The binder, an antibody Fv, covered a patch on holo-[acyl-carrier-protein] synthase from an unclassified gammaproteobacterium. That surface consisted of a lysine-bearing loop, a neighbouring helical stretch with hydrophobic and acidic side chains, and strand residues at the rim. All structures and outcomes here were computed, not measured at the bench.

Target sequence: MIYGVGTDICKLSRIESMKSLDAFAEKILSDNEKKIFSSKDETQKIKFLGLQFAAKEAFVKALGTGFKKPMMPNQISVLRNDEGKPIIEFDESIKSFINDLGIKSSHVSLSDDGGYAVAFVILEA

Starting Fv: VH: EVQLQQSGAELVRPGALVKLSCKASGFTNPIYLIHWVKQRPEQGLEWIGWILPVPGRTIYDPRFRGKASITADTSSNTAYLQLSSLTSEDAAVYYCATKLYFGKKLKDYWGQGTTLTVSA VL: DIQMTQSPSSLFASLGGKVTITCKASQDIDNKLAWFQHKPGKGPRLLIHYANKLLPGIPSRFSGSGSGRDYSFSISNLEPEDIATYYCLQSDGLRTFGGGTKLEIK

This is the structural model for those sequences.
Amino acid sequence: MIYGVGTDICKLSRIESMKSLDAFAEKILSDNEKKIFSSKDETQKIKFLGLQFAAKEAFVKALGTGFKKPMMPNQISVLRNDEGKPIIEFDESIKSFINDLGIKSSHVSLSDDGGYAVAFVILEA
Amino acid sequence: EVQLQQSGAELVRPGALVKLSCKASGFTNPIYLIHWVKQRPEQGLEWIGWILPVPGRTIYDPRFRGKASITADTSSNTAYLQLSSLTSEDAAVYYCATKLYFGKKLKDYWGQGTTLTVSA
Amino acid sequence: DIQMTQSPSSLFASLGGKVTITCKASQDIDNKLAWFQHKPGKGPRLLIHYANKLLPGIPSRFSGSGSGRDYSFSISNLEPEDIATYYCLQSDGLRTFGGGTKLEIK
């Protein structure tokens, strides 16, 4: 059964125009995502941030809660499995909350084109 | 400090409708589940359902669908349990409960319980 | 619907002794199992979550174990304040309490 769905579109020029990409990355990326981020060139960094931000926004839209303290974007990781497929991983407290909602699996799809990053999330109960 | 304050005891007639309340105080963030639990002395505890006040999502045990309706008012941090078509089987103590997920320690909180008496 | 079979329904035990209560789920619940203590006139109290994790402030003489469908809860070194009814609760999707175990101490 579908618990919720969410989508988000992020304009990459908005990310590019930020005063500090590193400050934004610190705010939204988990430690594992920061490792990936640090290995990228500037163009790749902007696209990565757009995709990760869109994914996290899509995730909380699927939940219906938004990111509010103490649940923050950097407690969620959008990573790739061994086959290169996007996956969502959680820190312990978020995983506990998700489990208590009855959500059994999460799915994420990412795309970028024409200066936009798009994410789509499905949560299954 | 987080507290759940429930409405007072109710005495109602069969066939009536009642609305019980559970006010959350001391919460510093809006993300929590409010559960409702029915307790009868010889039948033990029964989970009725929960509400996630934002966005107002509810889940019910199938045995309480059509009997129970859970709502919340986020402006007053109050959850409600409405019970309809009351019978003697509905006479019980009703608890609200929550669990805090975020922070250094997991902790549950329970209201004091509301006694519902159904009399002829 | 996930059904929970809790055994036994009642227990008599001696001070300082040990008791064990079991819960069996109708399907695998992936350790989404909690244990509650309920005393008359008070709300329930969560003791253990995720099968074997004690909440802060709960004495170590309480313990939980199990996986899949089969779960156990034990109290060692029984004390008078342990007189209560104990419930398991599965939380895989919906929630289902076990039937409860009334513990009395002779």
């Amino acid at each position: 059964m579908i618990y919720g769905v969410g989508t988000d579109i992020c304009k990459l020029s908005r990310i590019e125009s930020m005063k500090s990409l590193d400050a934004f990355a610190e705010k939204i990326l988990s430690d594992n995502e920061k490792k990936i981020f640090s290995s990228k060139d500037e163009t790749q960094k902007i696209k990565f941030l757009g995709l990760q931000f869109a994914a996290k926004e899509a995730f909380v839209k699927a939940l219906g809660t938004g990111f509010k303290k103490p649940m923050m974007p950097n407690q969620i990781s959008v990573l790739r499995n061994d086959e290169g497929k996007p996956i969502i991983e959680f820190d312990e407290s978020i995983k506990s909350f998700i489990n208590d909602l009855g959500i059994k699996s999460s799915h994420v799809s990412l795309s970028d084109d024409g200066g936009y990053a798009v994410a789509f999330v499905i949560l299954e109960a | 400090e987080v507290q759940l304050q429930q409405s007072g005891a109710e005495l109602v007639r069969p066939g009536a409708l009642v609305k019980l309340s559970c006010k959350a105080s001391g919460f510093t963030n809006p993300i929590y589940l409010i559960h409702w639990v029915k307790q009868r002395p010889e039948q033990g505890l029964e989970w009725i359902g929960w509400i996630l006040p934002v966005p107002g999502r509810t889940i019910y045990d199938p045995r309480f669908r059509g009997k129970a309706s859970i709502t919340a008012d986020t402006s007053s941090n109050t959850a409600y349990l409405q019970l309809s078509s009351l019978t003697s089987e509905d006479a019980a103590v009703y608890y609200c409960a929550t669990k805090l997920y975020f922070g250094k320690k997991l902790k549950d909180y329970w209201g004091q319980g509301t006694t519902l008496t159904v009399s002829a | 619907d996930i059904q929970m079979t809790q055994s036994p329904s009642s227990l008599f035990a001696s001070l300082g002794g040990k008791v064990t209560i079991t819960c069996k789920a109708s399907q695998d619940i992936d350790n989404k199992l909690a244990w509650f203590q309920h005393k008359p006139g008070k709300g329930p109290r969560l003791l253990i979550h995720y099968a074997n994790k004690l909440l802060p402030g709960i004495p170590s003489r309480f313990s939980g174990s199990g996986s899949g469908r089969d779960y156990s809860f034990s109290i060692s070194n029984l004390e008078p304040e342990d007189i209560a009814t104990y419930y398991c609760l599965q939380s895989d999707g919906l929630r289902t309490f076990g039937g409860g175990t009334k513990l009395e101490i002779k």

Numbering runs sequentially along each chain, without an antibody scheme. Binder residues are marked VH or VL, and unmarked residues are the target's. Each variant was compared with the parent sequence, meaning the best design up to that point.

The first variant was VH Asn29→Phe/Tyr101→Ala. The asparagine had rested against Lys69 and Pro70, while the tyrosine lay on Ser96 and Phe97 and hydrogen-bonded to Asp100. The modelled interface deteriorated sharply, and no reliable binding arrangement emerged. Stripping a ring from the helix face was a plausible cause, though added bulk beside the loop could also have hurt.

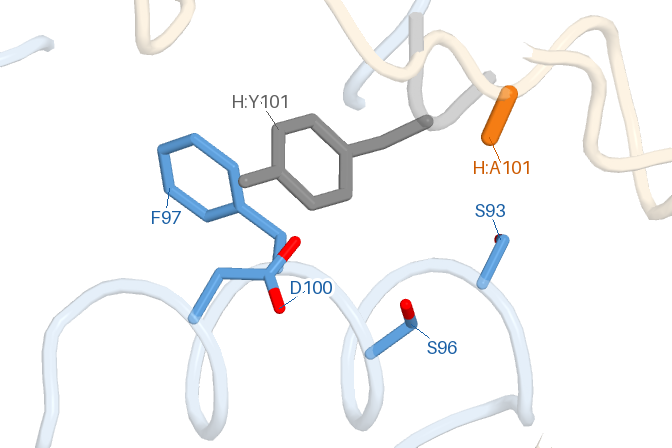
VH Tyr101→Ala beside Ser93, Ser96, Phe97 and Asp100, with the old side chain gray, the new one orange and target residues blue. In every panel, a dashed line is a polar contact in that particular model; some don't hold up in repeat predictions, and the text doesn't count them.

In VL Lys32→Tyr/Asp92→Glu, the original lysine only grazed Asn99 and the aspartate formed a salt bridge with Lys104. Predicted binding was essentially unchanged. The tyrosine settled against Lys95 and Asn99, but the salt bridge vanished and the Fv shifted, loosening CDR-H1 from Lys68 and Pro70. Gains and losses may have cancelled.

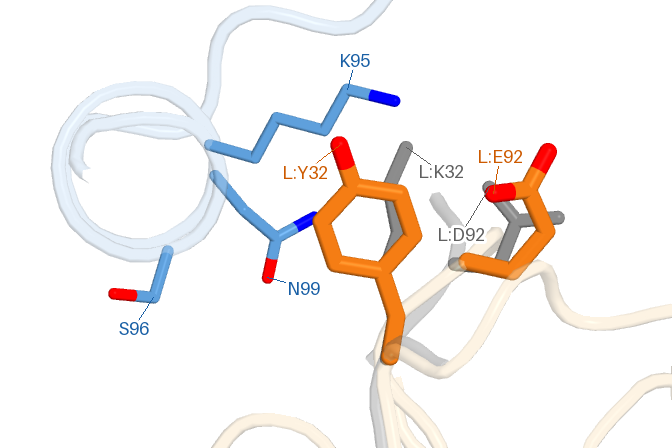
VL Lys32→Tyr/Asp92→Glu near Lys95, Ser96 and Asn99, with the old binder overlaid on the new pose.

Next came VH Pro55→Asn with VL Arg95→Phe. The proline had touched Gly64, and the arginine had held Asp100 through a salt bridge and a backbone hydrogen bond. This was a better predicted binder and became the parent sequence. The asparagine hydrogen-bonded to the Gly64 backbone, which proline, having no donor, could not do. The phenylalanine leaned on Asp100, and VH Trp50 picked up a hydrogen bond to that residue's backbone, perhaps compensating for the arginine. Neither mutation could be credited alone.

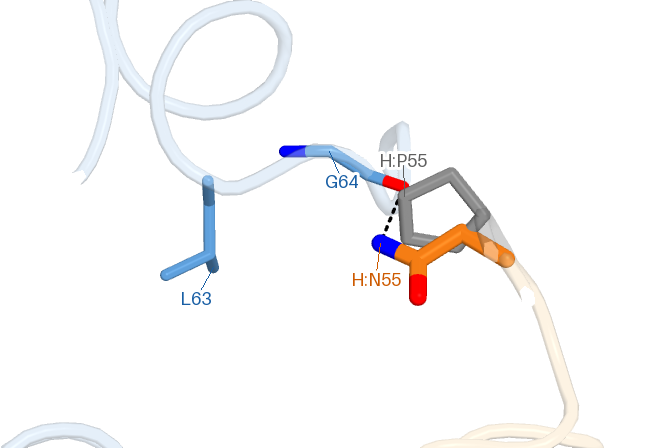
VH Pro55→Asn next to Leu63 and Gly64.

VH Leu52→Lys/Tyr101→Ser replaced a leucine that now contacted Phe97, along with the tyrosine spanning Ser96, Phe97 and Asp100. The result was a much poorer predicted binder, with no dependable pose. A charge beside Phe97 and the loss of the ring could each have spoiled the hydrophobic packing.

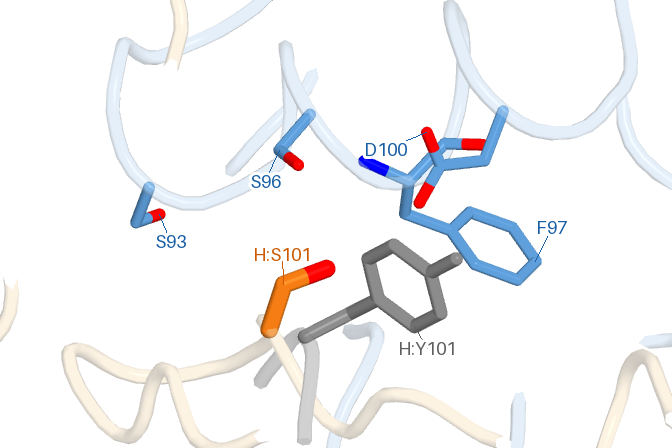
VH Tyr101→Ser with Ser93, Ser96, Phe97 and Asp100.

VH Arg57→Tyr/Tyr101→Phe took the hydroxyl off that same tyrosine and replaced an arginine that lay against Tyr3 and hydrogen-bonded to its backbone. The modelled interface deteriorated. VH Tyr57 still touched Tyr3, VH Phe101 sat on Ser93 and Ser96, and neither kept its predecessor's hydrogen bond. VH Phe102 also left Pro70, Met71 and Ser93, so the cost may have been spread over several sites.

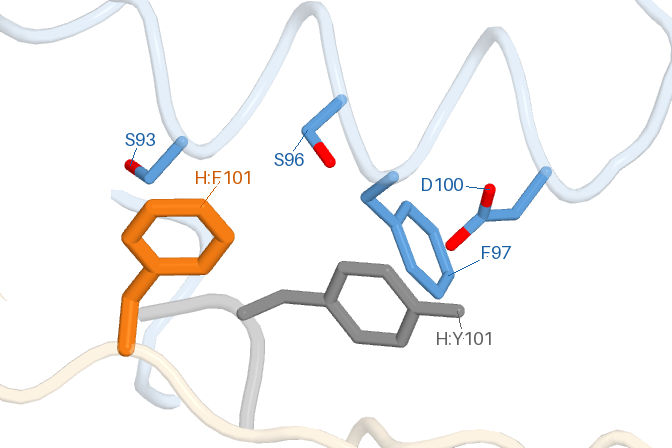
VH Tyr101→Phe against Ser93, Ser96, Phe97 and Asp100.

VH Ile31→Tyr was paired with VL Phe95→Val. The isoleucine had nestled among Lys68, Met71 and Phe97, and the phenylalanine against Asp100. The modelled interface held level. The tyrosine reached further, adding Thr65, Pro70 and hydrogen bonds to the Gly66 and Lys68 backbone. The valine lost touch with the target, however, and the VH Trp50 hydrogen bond disappeared, possibly offsetting that gain.

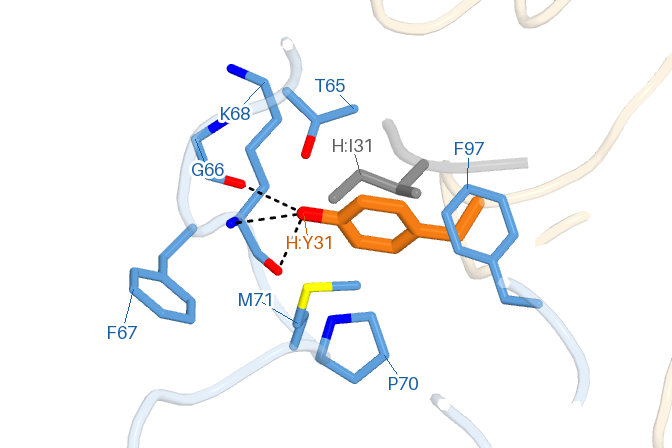
VH Ile31→Tyr among Thr65, Gly66, Lys68, Pro70, Met71 and Phe97.

VH Leu33→Phe/Tyr101→Phe altered a leucine seated on Asp100 and Leu101, plus the tyrosine bonded to Asp100. Predicted binding fell steeply, and the Fv could not be placed with confidence. Since the earlier variant containing VH Phe101 had kept a pose, crowding by the larger ring at VH 33 was a reasonable suspect.

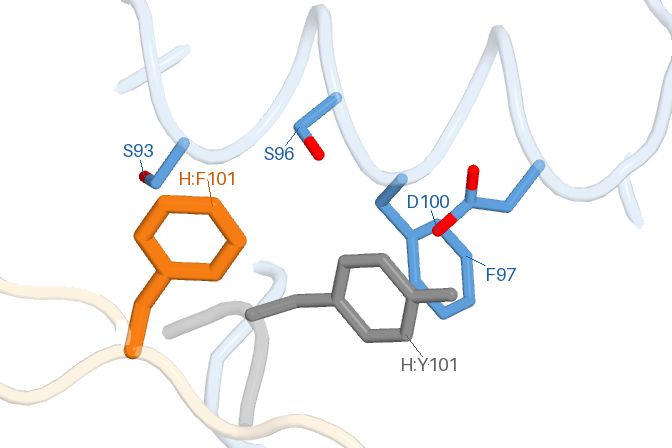
VH Tyr101→Phe alongside Ser93, Ser96, Phe97 and Asp100.

With VH Arg57→Asn/Phe102→Leu, the residues replaced were the arginine on Tyr3 and a phenylalanine touching Pro70, Met71, Ser93, Ile94 and Phe97. The variant was about as good a predicted binder as the parent sequence. Yet the asparagine merely brushed Tyr3, the leucine made no lasting contact, and VH Tyr101 gave up Phe97 and Asp100 for Ser93. CDR-H1 gained some contact with Lys69, but the contacts did not really explain this tolerance.

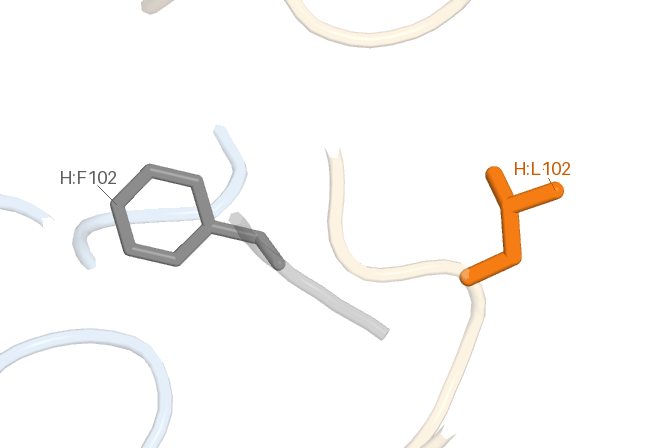
VH Phe102→Leu, with the old binder overlaid on the new pose and no target residue near enough to draw.

VH Arg57→Tyr/Lys99→Gly again changed the arginine on Tyr3, together with a lysine salt-bridged to Asp100. The modelled interface deteriorated badly, leaving no credible pose. VH Tyr57 had been compatible with a pose before, so suspicion fell on losing the remaining charge partner of Asp100, or on glycine loosening CDR-H3.

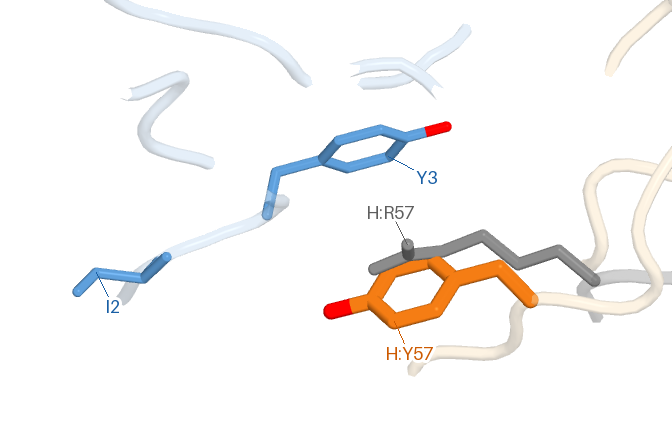
VH Arg57→Tyr near Ile2 and Tyr3.

VH Asn55→Val/Arg57→Ala exchanged the side chains bonded to the backbone of Gly64 and Tyr3. A far poorer predicted binder resulted. The valine scarcely reached Gly64, and the alanine made no stable contact. Neither side chain can hydrogen-bond, and because asparagine had been tolerated at VH 57, losing the Gly64 bond may have mattered more.

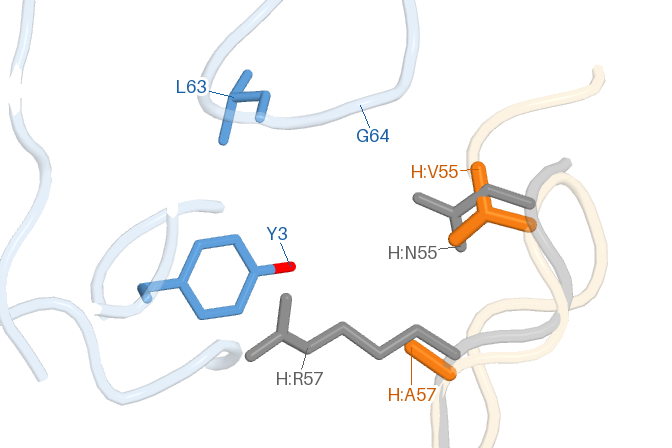
VH Asn55→Val/Arg57→Ala with Tyr3, Leu63 and Gly64.

In VH Asn29→Ile/Ile31→Asp, the outgoing asparagine touched Pro70 and the outgoing isoleucine touched Lys68, Met71 and Phe97. The modelled interface suffered a large deterioration. VH Ile29 made no consistent contact, and the aspartate retained only Lys68. Despite the nearby lysines, a carboxylate probably suited the greasy Met71 and Phe97 surface poorly.

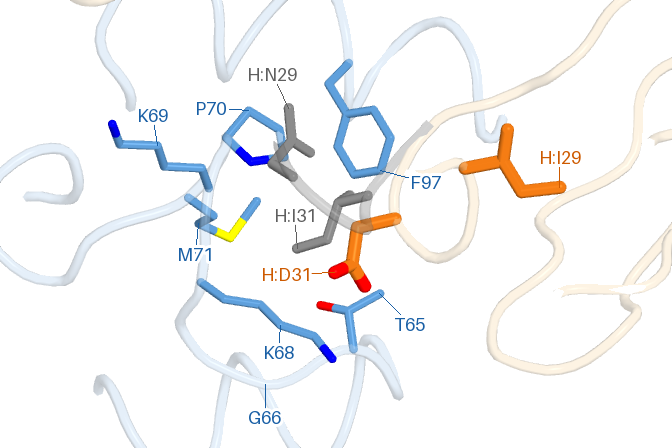
VH Asn29→Ile/Ile31→Asp beside Thr65, Lys68, Lys69, Pro70, Met71 and Phe97.

VH Thr28→Ser with VL Asp92→Glu involved a threonine with no regular target contact and the aspartate that held Lys104 by a salt bridge and a backbone hydrogen bond. Predicted binding stayed about the same. The serine remained unengaged and the glutamate preserved those interactions, suggesting that either acid could serve in this pose.

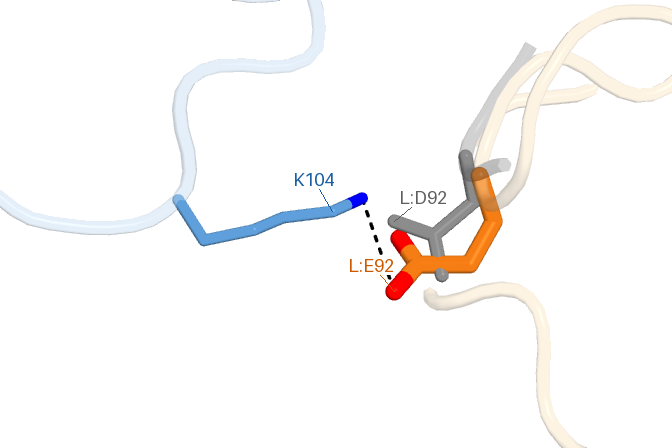
VL Asp92→Glu facing Lys104.

VH Pro30→Leu/Ile31→Leu changed a proline resting on Lys68 and the isoleucine against Lys68, Met71 and Phe97. The modelled interface improved, and this variant became the parent sequence. The leucines kept those contacts, VH Leu31 added Thr65, and both formed main-chain hydrogen bonds with Lys69. VH Thr28 also engaged Lys69, while VH Tyr101 let go of Phe97 and Asp100. Replacing proline frees a backbone NH and relaxes the chain, which may have let CDR-H1 pair with the target loop, although the mutations were not tested separately.

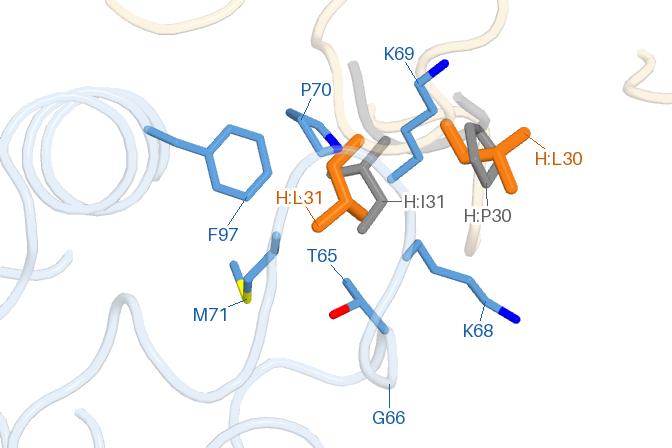
VH Pro30→Leu/Ile31→Leu along Thr65, Lys68, Lys69, Pro70, Met71 and Phe97.

VL Lys53→Asn/Phe95→Met replaced a lysine salt-bridged to Glu92 and the phenylalanine on Asp100. This made a poorer predicted binder. The asparagine no longer engaged the target, the methionine hardly met Asp100, and VH Leu33 lost contact with Phe97. Valine at VL 95 had been tolerated in a different pairing, so the missing salt bridge was the likelier cause.

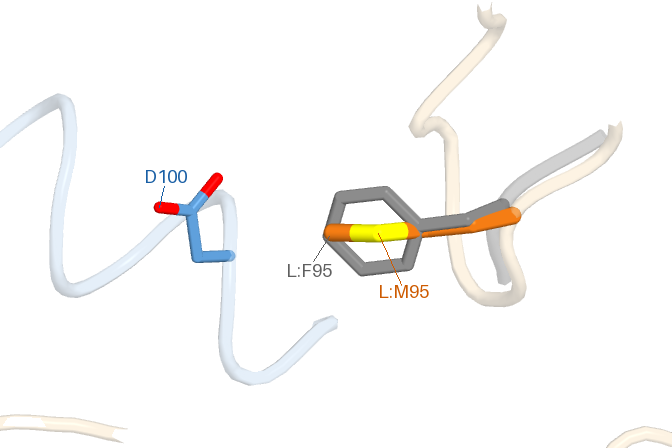
VL Phe95→Met beside Asp100.

The best design overall carried VH Pro30→Leu/Ile31→Leu/Pro55→Asn and VL Arg95→Phe. It was a far better predicted binder than the starting Fv, with a confidently modelled interface.

Final Fv: VH: EVQLQQSGAELVRPGALVKLSCKASGFTNLLYLIHWVKQRPEQGLEWIGWILPVNGRTIYDPRFRGKASITADTSSNTAYLQLSSLTSEDAAVYYCATKLYFGKKLKDYWGQGTTLTVSA VL: DIQMTQSPSSLFASLGGKVTITCKASQDIDNKLAWFQHKPGKGPRLLIHYANKLLPGIPSRFSGSGSGRDYSFSISNLEPEDIATYYCLQSDGLFTFGGGTKLEIK

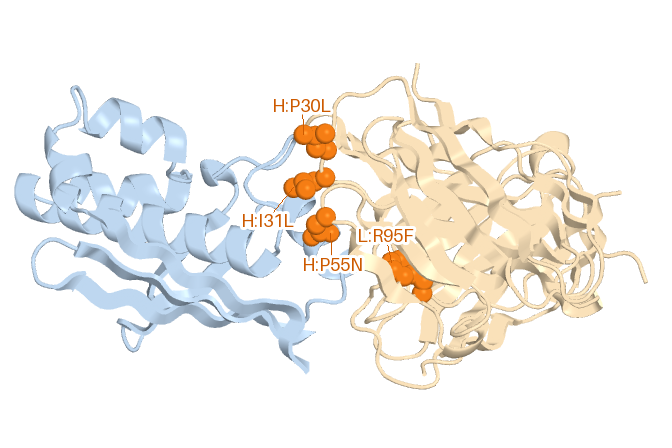
The final complex, with the target pale blue, the binder pale orange and side chains that differ from the start as orange spheres.

For this target, the predictions favored hydrophobic side chains at VH 31, 33 and 52 around Met71, Phe97 and Leu101, with leucine at VH 30 and 31 pairing through the main chain with Lys69. They favored a hydrogen-bond donor at VH 55 for the Gly64 backbone and tyrosine at VH 101 on the helix, although its bond to Asp100 was dispensable. The preferred charge pairs were VH Lys99 with Asp100, VL Lys53 with Glu92, and an acid at VL 92 with Lys104. VL 95 did not need a positive charge, and VH 102 tolerated leucine.

The predictions argued against charges at VH 31 or 52, extra bulk at VH 33, hydrophobic replacements at VH 29, tyrosine or alanine at VH 57, and replacing VH Asn55, VH Lys99 or VH Tyr101. Every variant carried a pair of mutations, so these single-position preferences remained inferences.